The site on this target, a MaoC/PaaZ C-terminal domain-containing protein from Mycobacteriales, poses a problem of mixed chemistry. It consists mostly of loops, where acidic side chains and exposed backbone lie close to prolines, valines and aromatic rings. A binder has to cover the nonpolar surfaces while giving the charged and polar groups suitable partners.

The target sequence is: MPDRYTFDEIPQRLGSTFVSPWITVDQRRLELFDEATFYVRDDYEWDVDSFPDGMIEGFHLLALIPYLVSTTARLHDPNAFAMNYGLDRVRFVTPVFVGQKLRARGEVTEIKQKNGGYLILTEFVGEVQGHDRPGFTAALWVLVLPRVPDDLTA

The starting design is a helical minibinder of 94 residues: DYSDYSRAAREQFGDLPGYSRIVELVDEAANGDPAYAFYAVDLLFAARRARRRRDPRSLARLRRKIRRVAERYGFSEAELAELEDAILEAFGLN

This is the structural model for those sequences.
């Protein structure tokens, strides 16, 4: 069960660390992401030599981060909501292939106040089981805002 | 680093009957070029995709990749046929 925290507890998350369970992207999931993002691996004009079949596209790896974080900690507050705000210092360090086991190791390194809410920075390492070097590193900013009260005009 | 490609191939296909023969055919033709690992892993994943989809387009893509490896490393027609046969047999595509 992931740790649950409320909006008011967000400042206490500074310095929190976590390690997600291992997950695997199979061939079907890889192809669903390709379809969802309009990526065409079968375009023989230019993609045959630039990207091995079975290699997980870097943005696919990044898209896994919110799920992996949710396995360890979740905002649980009906009076707040969260959205992805930005990415910093993204590096794709080693190739990651379908079938390899991947997890995220993270640390909350910064929390700022913004617009009556919080801007939270988490540093991530995307680890591949049995490998000394990670698949990726990245930092993710999440913006958490209180919900707008009913008596406010939009 | 080509060692990451060799590791992925071994991890994902090392138990496949015929795996060693496929890698050996590419490695021998590469005559010491470490980039062979990139091409071998690409062929293996392309073949597994063709097995899953079972459609003419995926098979054509695999055959095109095989020919590009053969062209890169100067395969004879007999060597090309041997590599193609080894891949198709290993993945049940023949």
């Amino acid at each position: 069960m992931p740790d649950r925290y409320t909006f008011d507890e967000i400042p206490q998350r500074l310095g929190s660390t976590f390690v997600s369970p291992w997950i695997t992207v199979d061939q079907r999931r890889l192809e669903l992401f390709d379809e969802a993002t309009f990526y065409v691996r079968d375009d023989y004009e230019w993609d045959v030599d630039s990207f091995p079949d079975g290699m997980i596209e870097g943005f696919h790896l990044l898209a896994l981060i919110p799920y992996l974080v949710s396995t360890t900690a979740r905002l649980h507050d009906p009076n707040a909501f969260a959205m992805n705000y930005g990415l910093d210092r993204v590096r794709f360090v080693t190739p990651v292939f379908v079938g390899q086991k991947l997890r995220a190791r993270g640390e909350v390194t910064e929390i700022k106040q913004k617009n009556g809410g919080y801007l939270i920075l988490t540093e991530f390492v995307g680890e591949v089981q049995g490998h000394d070097r990670p698949g990726f590193t990245a930092a993710l900013w999440v913006l958490v805002l209180p919900r707008v009260p009913d008596d406010l005009t939009a | 680093d080509y060692s990451d490609y060799s590791r992925a191939a071994r991890e994902q296909f090392g138990d496949l009957p015929g795996y060693s023969r496929i890698v050996e055919l590419v490695d021998e033709a590469a005559n010491g070029d470490p980039a062979y690992a990139f091409y071998a892993v690409d062929l293996l994943f392309a073949a597994r995709r063709a097995r899953r989809r079972r459609d003419p387009r995926s098979l054509a893509r695999l055959r095109r990749k095989i020919r590009r490896v053969a062209e890169r490393y100067g395969f004879s027609e007999a060597e090309l046929a041997e590599l193609e046969d080894a891949i198709l047999e290993a993945f049940g595509l023949n």

All structures and outcomes here are computed, and each statement about binding rests on a predicted score for the interface rather than a measurement. Each variant is compared with its parent, the best design so far.

Initially, the binder's helix 1 lies along the target's Pro95 and Phe97, helix 3 reaches from Pro52 to Glu31, and helix 4 presents basic side chains to the target's aspartates.

The first variant changes tyrosine 5 to methionine, arginine 57 to asparagine and arginine 61 to glutamine, and is predicted to bind far more weakly. In the parent, Tyr5 rests on the target's Pro95 and Phe97, Arg57 touches its Asp42, and Arg61 forms salt bridges with its Asp47 and Asp53. Losing a ring and two positive charges could be costly, but the variant has no reliable placement, and no single change can be blamed.

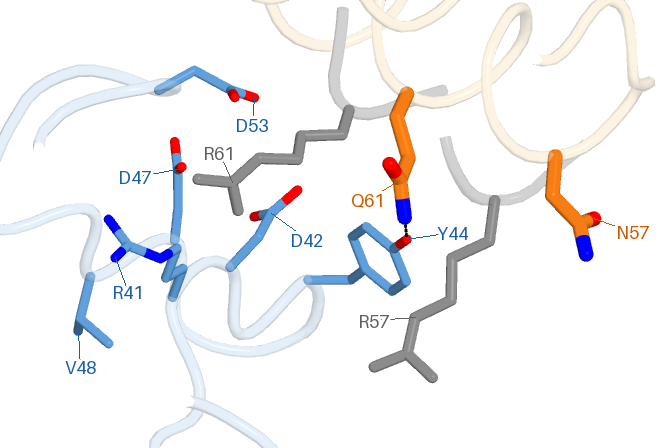
Arginine 61 to glutamine and arginine 57 to asparagine near the target's Asp42, Asp47 and Asp53, with old side chains gray, new ones orange and target residues blue. In every panel, a dashed line is a polar contact in that particular model; some don't hold up in repeat predictions, and the text doesn't count them.

Changing glutamate 11 to lysine, arginine 52 to lysine and lysine 65 to histidine is expected to reduce affinity sharply. The original residues hydrogen-bond to the target's Gln100 and pair with its Glu31 and Asp53, respectively. One change reverses a charge and another largely removes one, but the docking is too uncertain to show which matters.

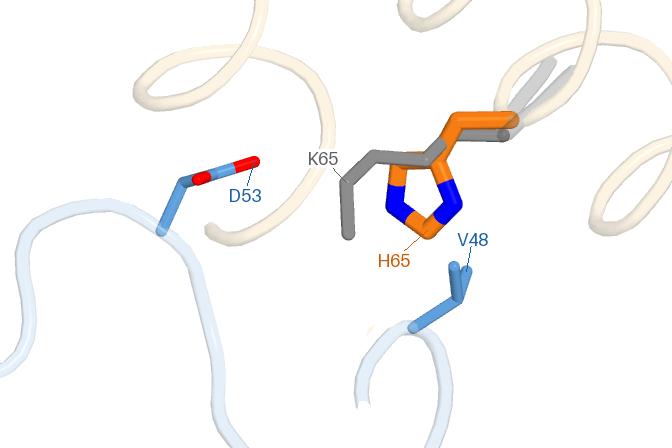
Lysine 65 to histidine, superimposed on the parent's pose, beside the target's Val48 and Asp53.

With aspartate 4 to histidine, phenylalanine 45 to alanine and arginine 52 to leucine, the modelled interface deteriorates severely. The binder gives up side chains that bridge to the target's Arg133 and Glu31, plus a ring lying against its Asp53, Gly54 and Phe97. Again no trustworthy pose emerges, so the starting design remains the parent.

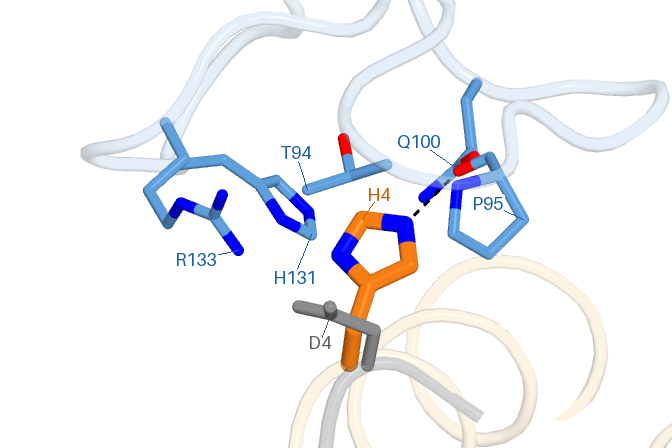
Aspartate 4 to histidine near the target's Thr94, Pro95 and Arg133.

On its own, arginine 52 to tyrosine is expected to enhance affinity. In helix 3, the arginine touches the target's Gln27 and forms a salt bridge with its Glu31, whereas tyrosine lies across Gln27, Arg28 and Glu31. A broad, neutral ring plausibly suits this helical patch of mixed charge, especially as the binder's Arg49 and Arg53 are available to pair with Glu31. Tyr52 is carried forward.

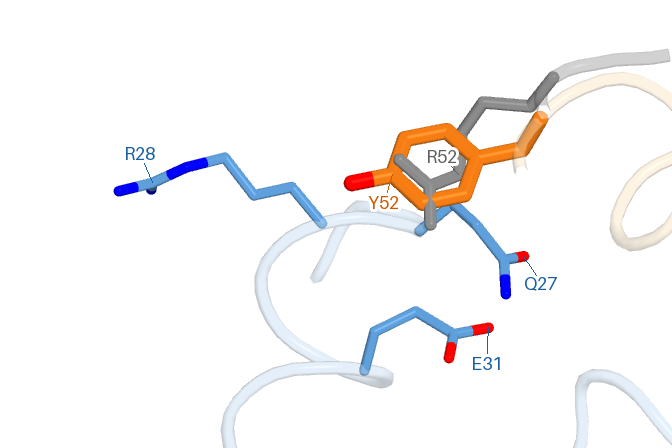
Arginine 52 to tyrosine against the target's Gln27, Arg28 and Glu31.

Serine 6 to alanine, in helix 1, is inferior by the score. Neither residue makes lasting contact with the target, although the binder's nearby Asp4 loses touch with the target's Thr94. Any effect is probably indirect, and serine stays.

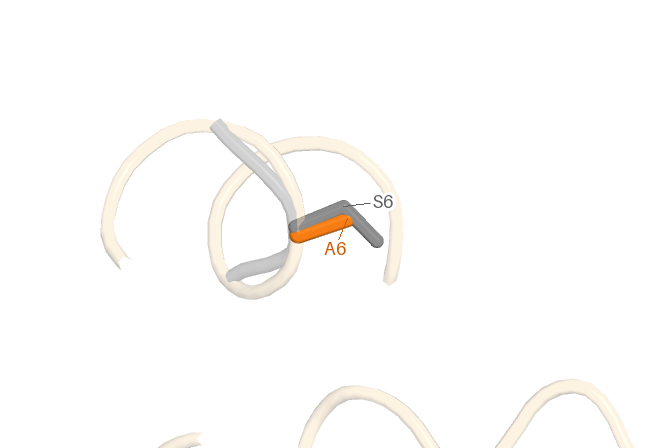
Serine 6 to alanine, with no target residue near enough to show.

The modelled interface improves when valine 41 changes to asparagine. From helix 3, valine only grazes the target's Phe97, while asparagine settles against it. The binder's Tyr5 also reaches the target's Met55, and its Arg61 hydrogen-bonds to the backbone of the target's Phe51. The benefit may come from a small reseating of the binder, and Asn41 joins the parent.

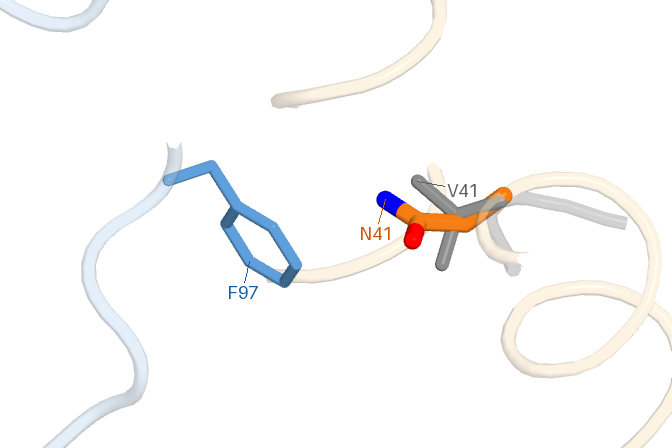
Valine 41 to asparagine beside the target's Phe97.

Phenylalanine 45 to leucine is expected to hurt badly. Leucine keeps contact with the target's Gly54 and Phe97 but loses Asp53, and the binder's Asp4, Tyr5 and Asn41 each lose a contact too. Its branched shape may fit this loop poorly, so the parent keeps phenylalanine.

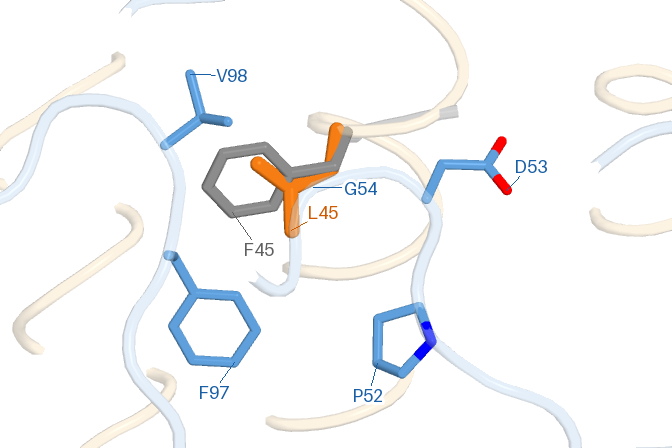
Phenylalanine 45 to leucine among the target's Asp53, Gly54 and Phe97.

Alanine 40 to valine leaves predicted affinity essentially unchanged. Although this position lies in helix 3, neither side chain engages the target, so the added bulk apparently has nothing to cover. Alanine is retained.

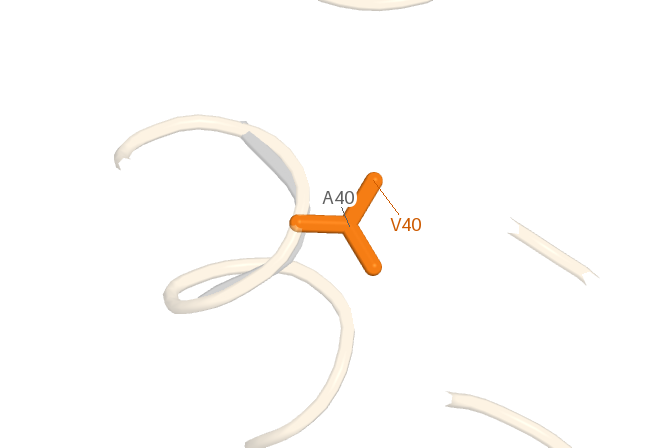
Alanine 40 to valine, with no target residue within drawing range.

A variant changing asparagine 41 to methionine is predicted to bind more weakly. Methionine also touches the target's Phe97, but the binder's Asp4 and Tyr5 lose the target's Pro95 and Met55, respectively, while helix 4 gains contacts. The longer side chain may tilt the binder. Asparagine outperforms both nonpolar residues tried here, and stays.

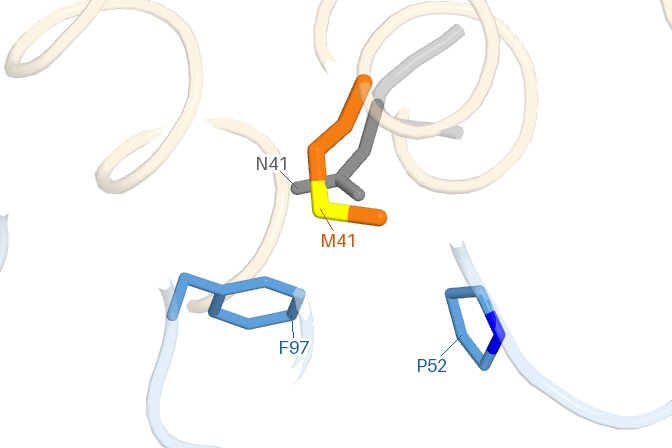
Asparagine 41 to methionine near the target's Pro52 and Phe97.

Aspartate 42 to methionine is expected to reduce affinity. The binder's aspartate sits close to the target's Asp53, an apparent charge clash, yet it also hydrogen-bonds to that residue's backbone. Methionine cannot replace this bond and merely brushes the target's Val48 and Asp53. The bond seems to outweigh the repulsion, and aspartate is kept.

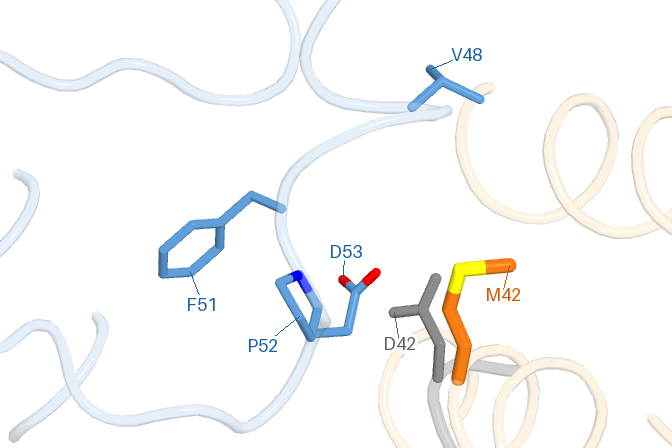
Aspartate 42 to methionine beside the target's Val48, Phe51, Pro52 and Asp53.

Changing arginine 67 to alanine makes no appreciable difference to the score. Neither residue holds a contact with the target, which suggests that this helix 4 charge contributes little despite the acidic site. The parent stands.

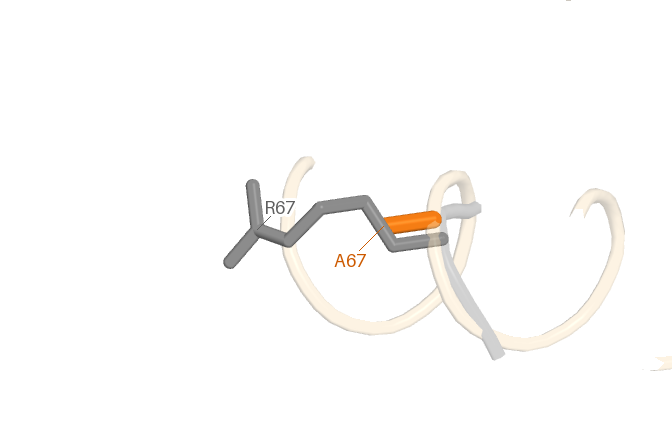
Arginine 67 to alanine, with no target residue close enough to appear.

Together, glutamate 11 to aspartate, glutamine 12 to valine and phenylalanine 45 to asparagine are expected to help. In helix 1, Asp11 preserves the hydrogen bonds to the target's Gln100 and His131. Val12 gives up a bond to the backbone of the target's Gly99 but nestles against both Gly99 and Gln100. Asn45 keeps the target's Asp53 and Gly54 while releasing Phe97. Elsewhere, the binder's Arg48 reaches the target's Val98, and its Asp4 pairs with the target's Arg133. Smaller side chains may allow a closer approach, though this variant cannot apportion credit. All three are carried forward.

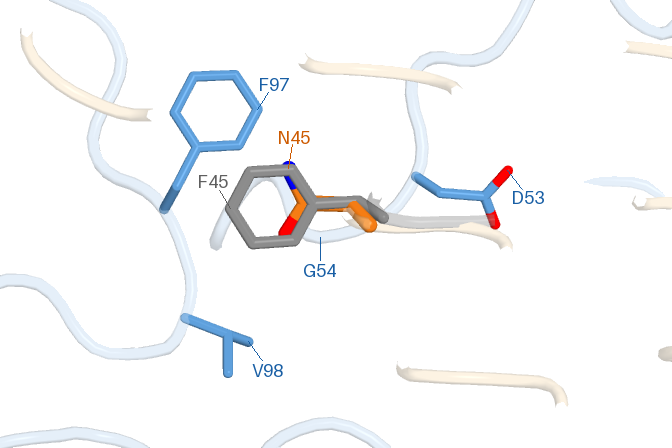
Phenylalanine 45 to asparagine near the target's Asp53, Gly54, Phe97 and Val98.

When asparagine 45 is changed back to phenylalanine, the modelled interface deteriorates. The ring adds contacts with the target's Phe97 and Val98, but the binder's Val12, Arg48 and Arg49 lose the target's Gln100, Val98 and Gln27, respectively. This isolates a preference for asparagine in the present parent, which is kept. Given the leucine result, smaller size alone is insufficient, and a compact polar group probably suits the loop backbone.

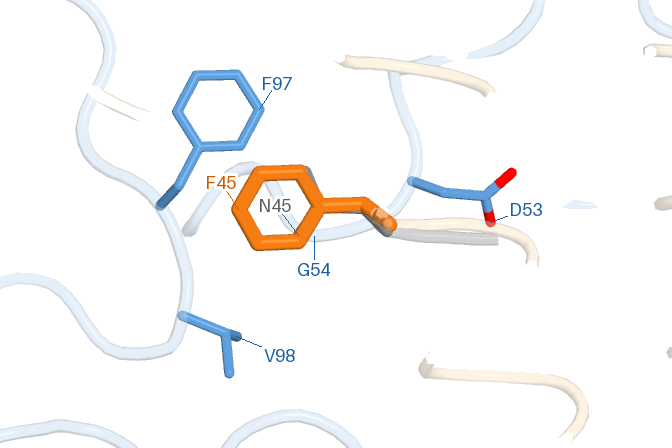
Asparagine 45 to phenylalanine among the target's Asp53, Gly54, Phe97 and Val98.

Valine 12 to leucine is inferior to the parent by the score. Both side chains touch the target's Gly99 and Gln100, so the contacts offer no clear explanation. Valine remains.

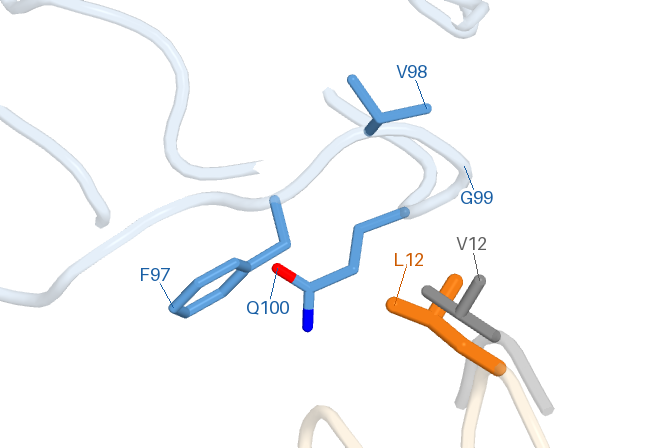
Valine 12 to leucine beside the target's Gly99 and Gln100.

With arginine 61 changed to methionine, the binder is predicted to bind about as tightly as its parent. Arginine touches the target's Asp42 and pairs with its Asp53, whereas methionine rests on its Tyr44. The binder's Arg49 takes up a salt bridge with Asp53, which may compensate. The change is not adopted.

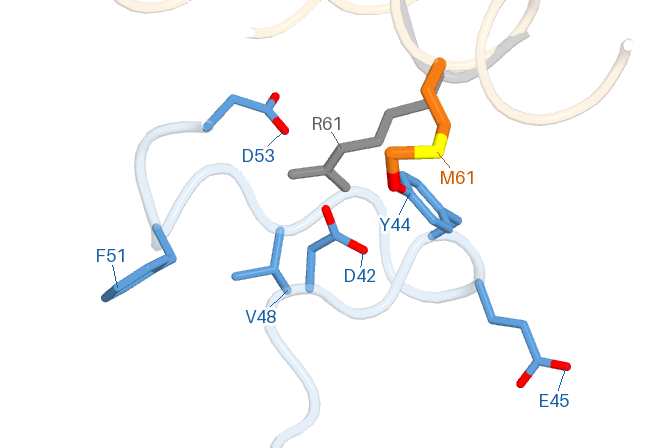
Arginine 61 to methionine near the target's Asp42, Tyr44 and Asp53.

The best design carries glutamate 11 to aspartate, glutamine 12 to valine, valine 41 to asparagine, phenylalanine 45 to asparagine and arginine 52 to tyrosine. Its interface is modelled with confidence, and it is predicted to bind far more tightly than the starting design.

Its sequence is: DYSDYSRAARDVFGDLPGYSRIVELVDEAANGDPAYAFYANDLLNAARRARYRRDPRSLARLRRKIRRVAERYGFSEAELAELEDAILEAFGLN

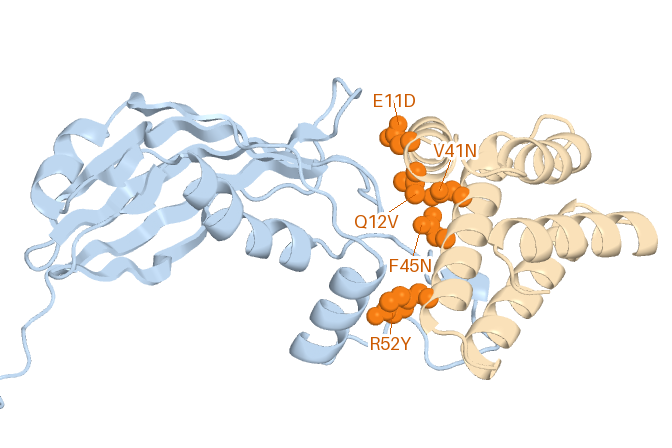
The final complex, with the target pale blue, the binder pale orange and side chains that differ from the start as orange spheres.

For this target, the predictions favor a tyrosine ring at binder position 52 across the target's Gln27, Arg28 and Glu31. At its Asp53–Gly54 loop they favor short polar side chains, the binder's Asp42 and Asn45, with asparagine also preferred at 41. On helix 1, valine at 12 fits against the target's Gly99 and Gln100.

The best model also relies on contacts never tested singly. The binder's Tyr5 and Ala8 cover the target's Phe97, Asp4 pairs with its Arg133, and Asp11 bonds to its Gln100 and His131. The binder's Arg49, Arg53, Lys65 and Arg68 meet the target's Glu31, Asp49 and Asp53, while the charges at binder positions 61 and 67 appear individually dispensable.

The predictions disfavor leucine at binder position 12, methionine at 41 or 42, leucine or phenylalanine at 45, alanine at 6, and stripping several charged contacts at once. Extra nonpolar bulk is not expected to help where it displaces a backbone hydrogen bond or unsettles neighboring contacts.